# Shaping a minibinder against the flavin reductase RutF

The target was RutF, an NADH-FMN oxidoreductase of the flavin reductase (DIM6/NTAB) family from Actinomycetes. The site lay across several beta strands and their adjoining loops, with hydrophobic side chains bordered by polar and charged ones.

Target sequence: MAHMAAPVSVITAARDGVGSGATVSALMSLSMTPEMLVVALDRTSATLEVIRNSRRFGVNILAVDQLDLAMHFASKVPEKFADLAWHLESGVPRLAGVSGWVRCTVERIQPGGDHVLVSGLVETAHHDPAQSPMTYHGRTFGTHAPR

Starting binder, 94 residues: SRSFELLGPPQRYRSRDKGIRKEGILRVRVRDRAGEEFIIESYVFKRDGQWYAALARLDAETGELLAGFSIPVPSKRAALRLAESLMEAVLSLR

Predicted complex (target, then binder):
């Protein structure tokens, strides 16, 4: 349970070229054939509202040295993309320097109390073997994401 | 969408393990389109005064954790509701 080495990721989406992102660790591979994952987002998340519109999202698996980026996207600051290295990849924001990148089409969005469950069908995935992923275990980053 | 096939209904379990005290355990056995079997499990637990809801994918033969996450929630009731929603989301993809 608490010793699950869950990667810390930033979920990203864009509407009309305007990016949004939220830091999560509630992310799991659900199936390999077809490739699918599930992520839980706070129901008040601005990024969730962008995803409802775009029906696509990115998973930016952070590298171990990207703590500042994790904290940045966990915060409530506006304009989270102003001073970052990123680009749109097929309409989905991709952050520079990440350990892994997954781009998904939304399969289903389901309410779950104060969280919303987004299932994604994987369109593409890329791993940078020179980077070590940032992980969450125990409660080291346990106060994840704003309520 | 048809991500996987259910190999039976979700079933409840009681944890007797020495480590994590899982409660409200639901497990469903599934097979993906390549014929690989695994178990999807949802449950709740309490750690350091904090309730969590969890979703996990387990190896069908050994029960080893293959993937998973947990979400902190403010109460046991909220955890149980969220754990049910996690399993419902999985079941909706069959």
């Amino acid at each position: 349970m608490a010793h699950m080495a869950a990667p810390v990721s930033v979920i990203t989406a864009a509407r009309d070229g305007v990016g949004s992102g939220a830091t999560v660790s509630a992310l799991m591979s659900l199936s390999m054939t077809p490739e699918m994952l599930v992520v839980a987002l706070d129901r008040t998340s601005a990024t969730l509202e962008v995803i409802r519109n775009s029906r696509r999202f990115g998973v930016n698996i952070l590298a171990v040295d990207q703590l500042d980026l994790a904290m940045h996207f966990a915060s409530k600051v506006p304009e989270k993309f102003a001073d970052l290295a990123w680009h749109l990849e097929s309409g989905v924001p991709r952050l520079a320097g990440v350990s892994g990148w997954v781009r998904c089409t939304v399969e289903r969005i389901q309410p779950g109390g104060d969280h919303v469950l987004v299932s994604g069908l994987v369109e593409t995935a890329h791993h940078d073997p020179a980077q070590s992923p940032m992980t969450y275990h125990g409660r080291t980053f346990g106060t994840h994401a704003p309520r | 969408s048809r991500s996987f096939e259910l190999l039976g209904p979700p079933q409840r379990y009681r944890s007797r393990d020495k480590g994590i005290r899982k409660e409200g355990i639901l497990r469903v056995r599934v097979r993906d389109r390549a014929g690989e079997e695994f178990i999807i499990e949802s449950y709740v637990f309490k750690r350091d005064g904090q309730w969590y809801a969890a979703l996990a994918r387990l190896d069908a033969e050994t029960g080893e954790l293959l993937a998973g996450f947990s979400i902190p929630v403010p109460s046991k009731r909220a955890a149980l509701r969220l754990a049910e929603s996690l399993m419902e989301a999985v079941l909706s993809l069959r």

Nothing was measured experimentally; all structures and binding effects were computational predictions. Each variant was made from, and compared with, the best design so far, called the reference.

## The strand surface and its rim

Consider F38I. Relative to the starting design, predicted affinity was neither raised nor lowered. Phe38, on the binder's second strand, only grazed target Leu30, and the smaller isoleucine did likewise. The mutation was not kept.

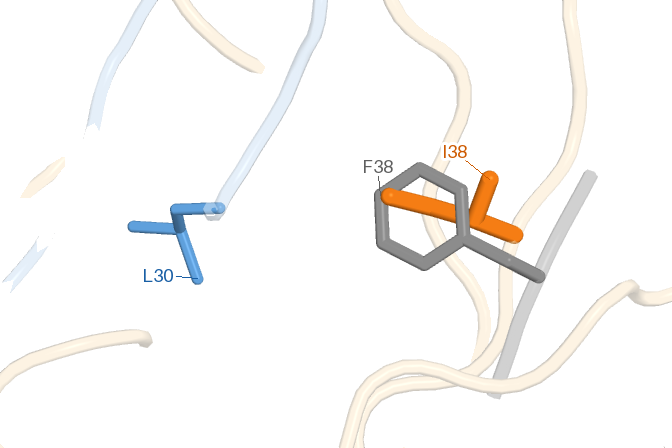
F38I beside target Leu30, with the old side chain gray, the new one orange and target residues blue. Each close-up shows one of several predicted models, with close polar atoms joined by dashes; the text goes by what most predictions agree on, which may be fewer bonds.

With A34S+A89D+L93F, the binder was expected to bind about as tightly, and the reference stood. Binder loop residue 34 stayed against target Thr33. On the binder's helix, Asp89 added target Gln110 to its Leu117 contact, while Phe93 exchanged target Met36 for Leu30, Val38 and Leu117. Broader aromatic packing may have offset the cost of placing a charge beside leucine.

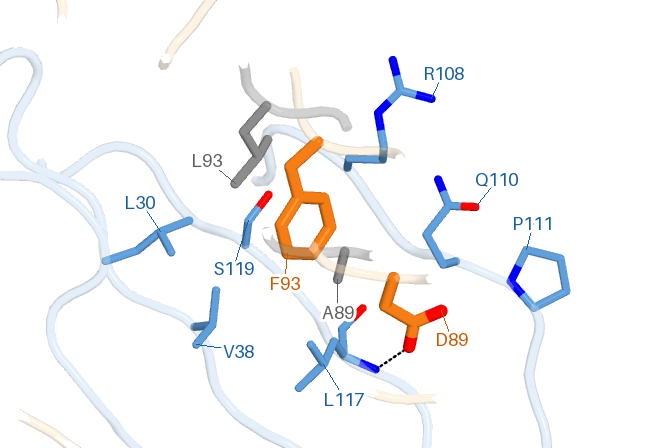
L93F and A89D among target Leu30, Val38, Arg108, Gln110, Leu117 and Ser119.

When it came to I20K, modelled binding stayed where it was. Binder loop residue Ile20 had no lasting contact, and lysine merely brushed target His3, so isoleucine remained.

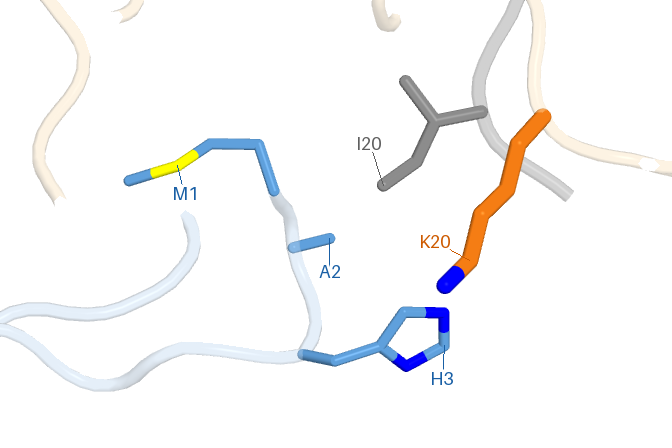
I20K near target Met1, Ala2 and His3.

Consider S3Y. Predicted affinity was raised, and this variant became the reference. Ser3, in the binder's N-terminal loop, had scarcely reached the target. Tyrosine lay against target Pro34, Met36, Glu107 and Leu121 and hydrogen-bonded to Glu107. A ring tipped with a hydroxyl probably suited this patch because it could cover nonpolar surface while satisfying the neighboring carboxylate.

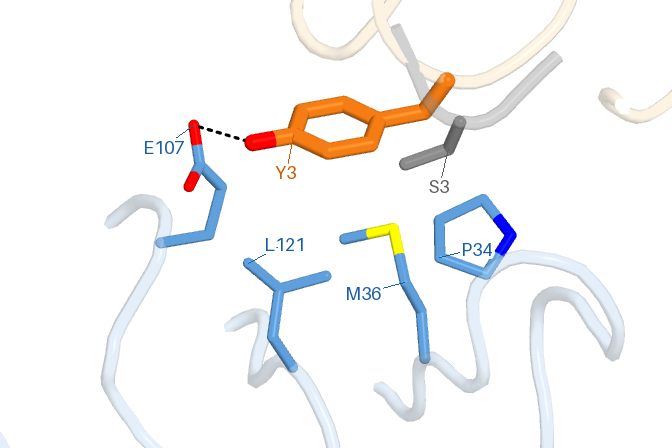
S3Y with target Pro34, Met36, Glu107 and Leu121.

## The target's loops and adjoining strands

With V73Q, the binder was expected to bind more tightly, and the mutation was carried forward. Val73, in a binder loop, had made no persistent contact. The longer glutamine hydrogen-bonded to target Asp114, which plausibly explained the gain: its amide offered a donor that valine's side chain lacked.

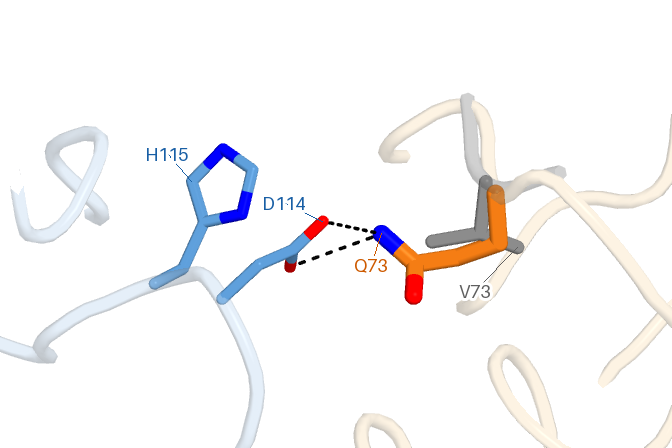
V73Q beside target Asp114 and His115.

As for D32Q+R33T+L93D, predicted binding got worse, and the variant was set aside. Gln32, on the binder's first strand, shifted from target Thr33 to Ser31, and the next binder residue lost its backbone hydrogen bond to target Thr33. On the helix, Asp93 gave up leucine's packing against target Arg108 and Ser119. Either loss could have mattered.

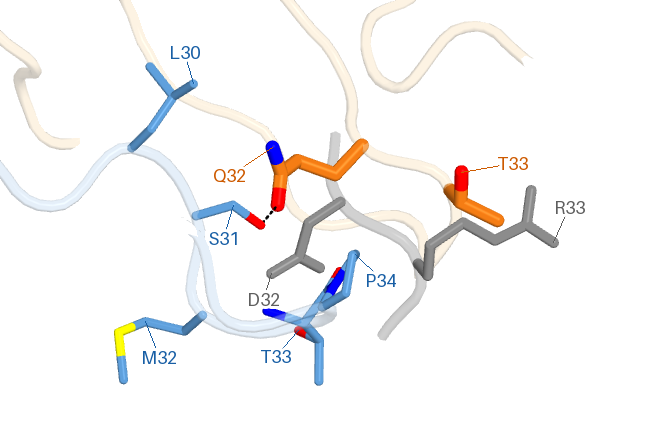
D32Q and R33T along target Leu30 through Pro34.

Consider I71V. Computed affinity was essentially unchanged. Shortening this side chain on the binder's fourth strand preserved contact with target His115 but lost target Ala26, suggesting that the latter contact was dispensable. Ile71 stayed.

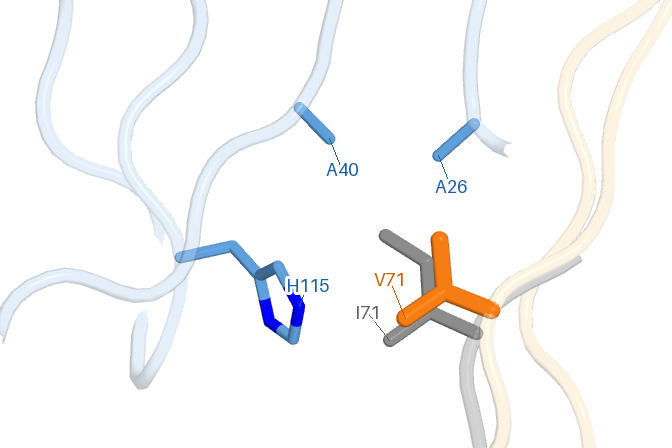
I71V with target Ala26, Ala40 and His115.

## The hydrophobic center

With F69W, the binder was expected to bind far less tightly, so Phe69 was retained. Both rings, on the binder's fourth strand, touched target Ala26, Leu27, Met28 and Ala40, so the local contacts did not explain the drop. Elsewhere, binder Ile20, Asp32 and Val90 lost their hold on target His3, Thr33 and Leu30, respectively. The bulkier indole may have disturbed how the whole binder sat.

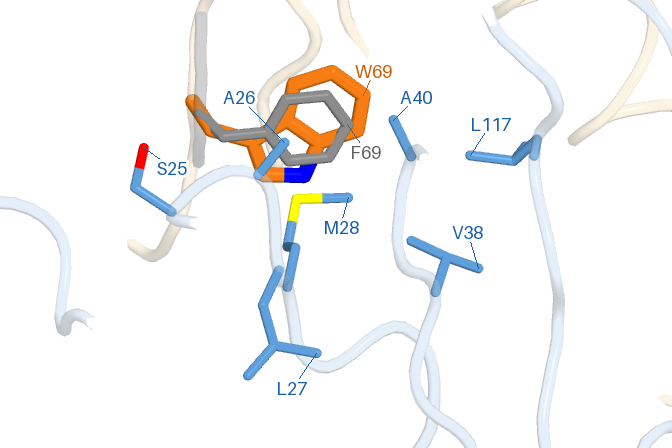
F69W among target Ala26, Leu27, Met28 and Ala40.

When it came to F45Y+R57K+A89F, modelled binding got better, and all three mutations entered the reference. On the helix, Ala89 had reached only target Gln110 and Leu117, whereas phenylalanine also covered Val38, Arg108, Val118 and Ser119. Lys57, on the binder's third strand, added packing against target Met28 and hydrogen-bonded to the backbone of Leu30 instead of Ser29. Tyr45, on the second strand, left target Ala2 and only skimmed Met1. Filling the space over the target's strands with Phe89 seemed a likely contribution, but no variant isolated it.

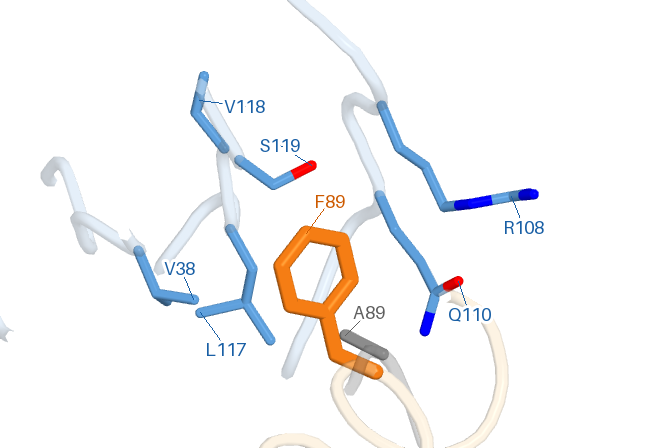
A89F with target Val38, Arg108, Gln110, Leu117, Val118 and Ser119.

## The target's N-terminus and Thr33 loop

Consider Y43F. Predicted affinity was neither raised nor lowered, and Tyr43 stayed. Without the hydroxyl, this residue on the binder's second strand traded a glancing contact with target Met4 for packing against Met1. Chain ends are often mobile, which may have limited the value of that packing.

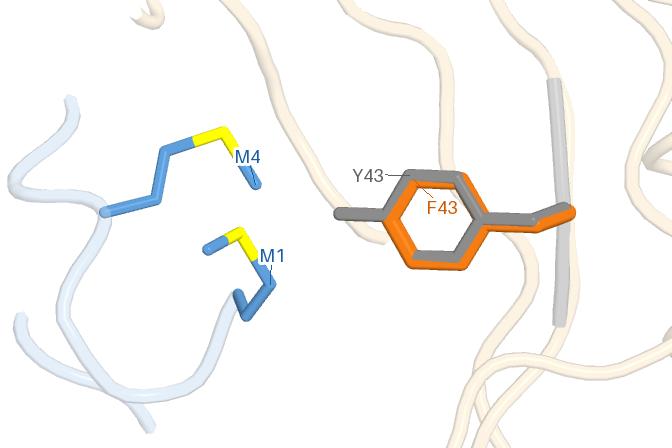
Y43F near target Met1 and Met4.

With R47L, also on the second strand, the binder was expected to bind just as tightly. Leucine still rested against target Met1 but could not make arginine's hydrogen bond to its backbone, so that bond apparently counted for little. The reference was unchanged.

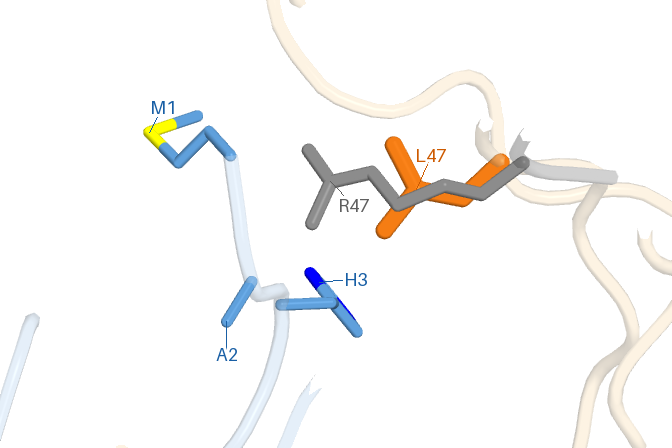
R47L beside target Met1, Ala2 and His3.

As for R33T alone, computed binding stayed where it was, and the mutation was not adopted. The binder's new threonine kept the backbone-to-backbone hydrogen bond with target Thr33 and replaced arginine's packing with further bonding to that backbone. The earlier decline with D32Q+R33T+L93D therefore probably arose from the other mutations or from the combination.

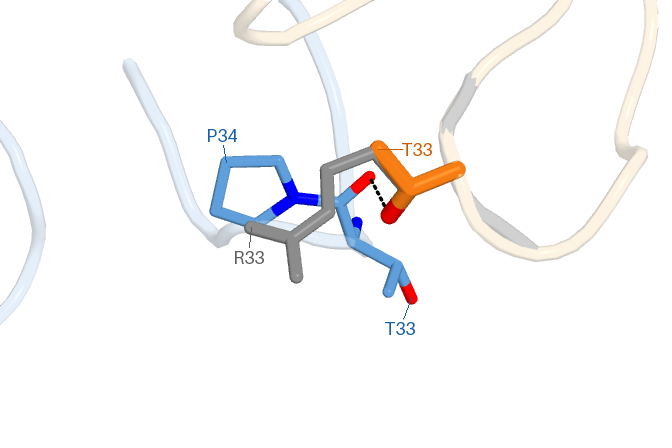
R33T beside target Thr33 and Pro34.

Consider R47Y. Predicted affinity remained level with the reference, which kept Arg47. Tyrosine settled against target Ala2 and gave up the contacts with Met1. Charged, aliphatic and aromatic side chains had now fared alike at this binder position.

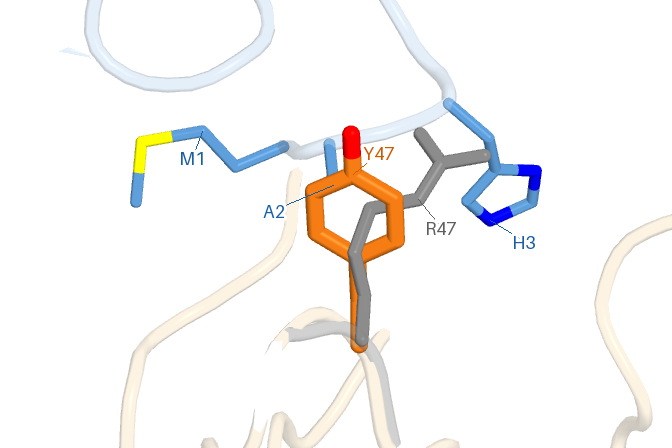
R47Y near target Met1, Ala2 and His3.

## Polar groups across the site

With R2Y+R33G+F89Y, the binder was expected to bind far less tightly, and the variant was dropped. Binder Tyr2 lost arginine's salt bridge to target Glu107, although it also removed a like charge near Arg108. Binder Gly33 kept the backbone bond to target Thr33 but lost the packing. Tyr89 hydrogen-bonded to target Ser119 and the backbones of Arg108 and Ser119, while losing Val118. Those new bonds may not have repaid the cost of stripping water from the hydroxyl, but the missing salt bridge or a floppier loop could equally have been responsible.

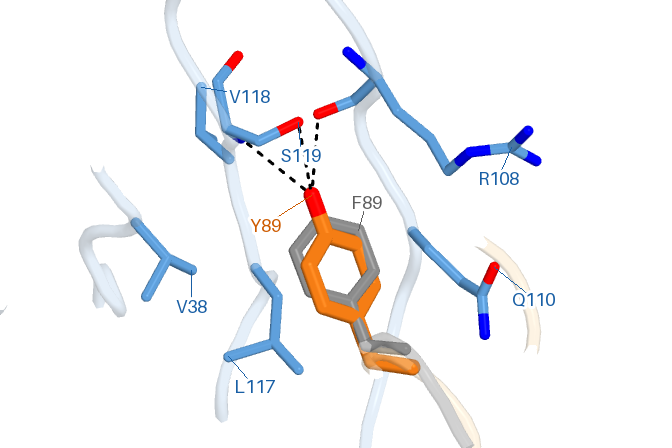
F89Y among target Val38, Arg108, Gln110, Leu117, Val118 and Ser119.

When it came to A67S, predicted binding held steady, and alanine was kept. Ala67, on the binder's fourth strand, had lightly touched target Met28 and Ser29. Serine hydrogen-bonded to the Ser29 backbone, perhaps only replacing a bond to water.

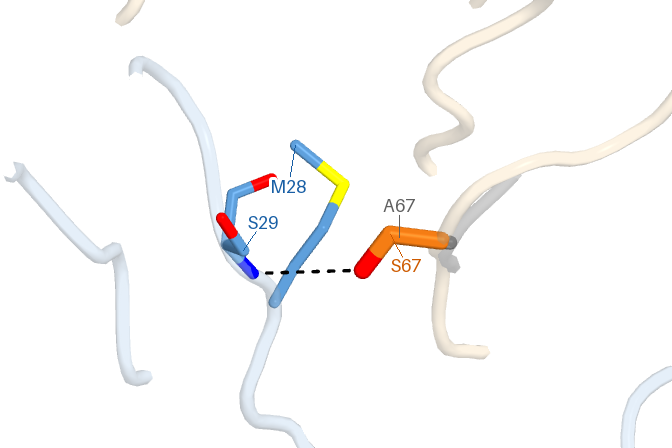
A67S beside target Met28 and Ser29.

Consider R33N. Modelled affinity was neither raised nor lowered, and binder Arg33 remained. Asparagine preserved both the backbone bond and the packing with target Thr33, again suggesting that arginine's charge was unnecessary.

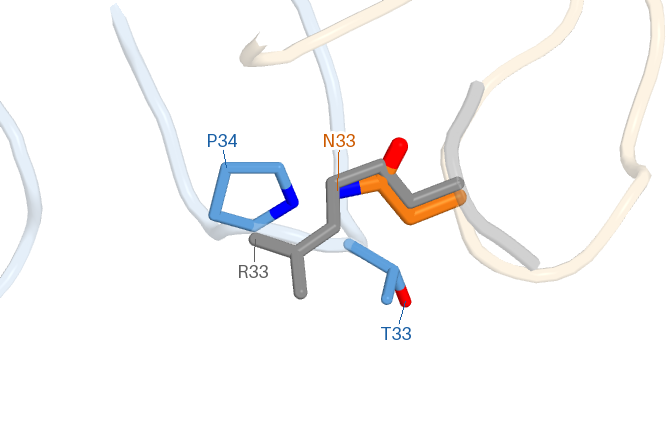
R33N beside target Thr33 and Pro34.

## The whole interface

The best design carried S3Y+F45Y+R57K+V73Q+A89F. It was predicted to bind far better than the start, with a confidently modelled interface.

Final sequence: SRYFELLGPPQRYRSRDKGIRKEGILRVRVRDRAGEEFIIESYVYKRDGQWYAALAKLDAETGELLAGFSIPQPSKRAALRLAESLMEFVLSLR

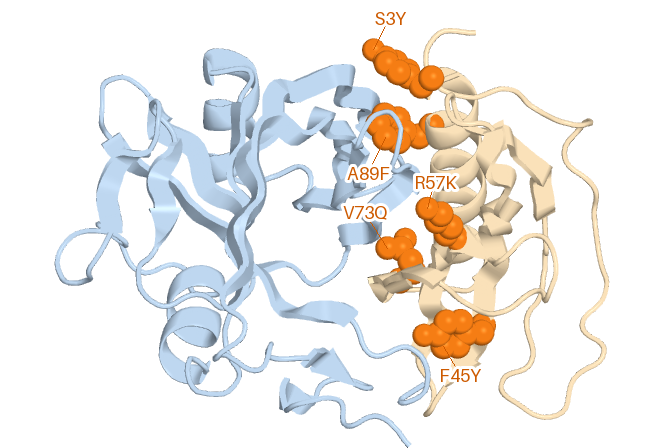
The final complex, with the target pale blue, the binder pale orange and side chains that differ from the start as orange spheres.

The clearest features favored by the predictions lay at the rim: tyrosine at binder position 3, against target Pro34, Met36 and Glu107, and a hydrogen-bonding glutamine at 73, facing target Asp114. In the center, they favored phenylalanine at 69 over target Ala26 to Met28. Phenylalanine at 89, over target Val38 and Leu117, was favored as part of a set with binder Lys57 and Tyr45.

The best model also retained binder Arg2 opposite target Glu107, a hydrophobic residue at 93, and a backbone hydrogen bond from position 33, where arginine, threonine and asparagine all served. The single mutations at binder positions 20, 38, 43, 47, 67 and 71 made little predicted difference.

The predictions argued against tryptophan at 69 and against the combinations D32Q+R33T+L93D and R2Y+R33G+F89Y. Both combinations formed new hydrogen bonds while giving up established contacts, whereas the favored design extended its reach and kept its central packing.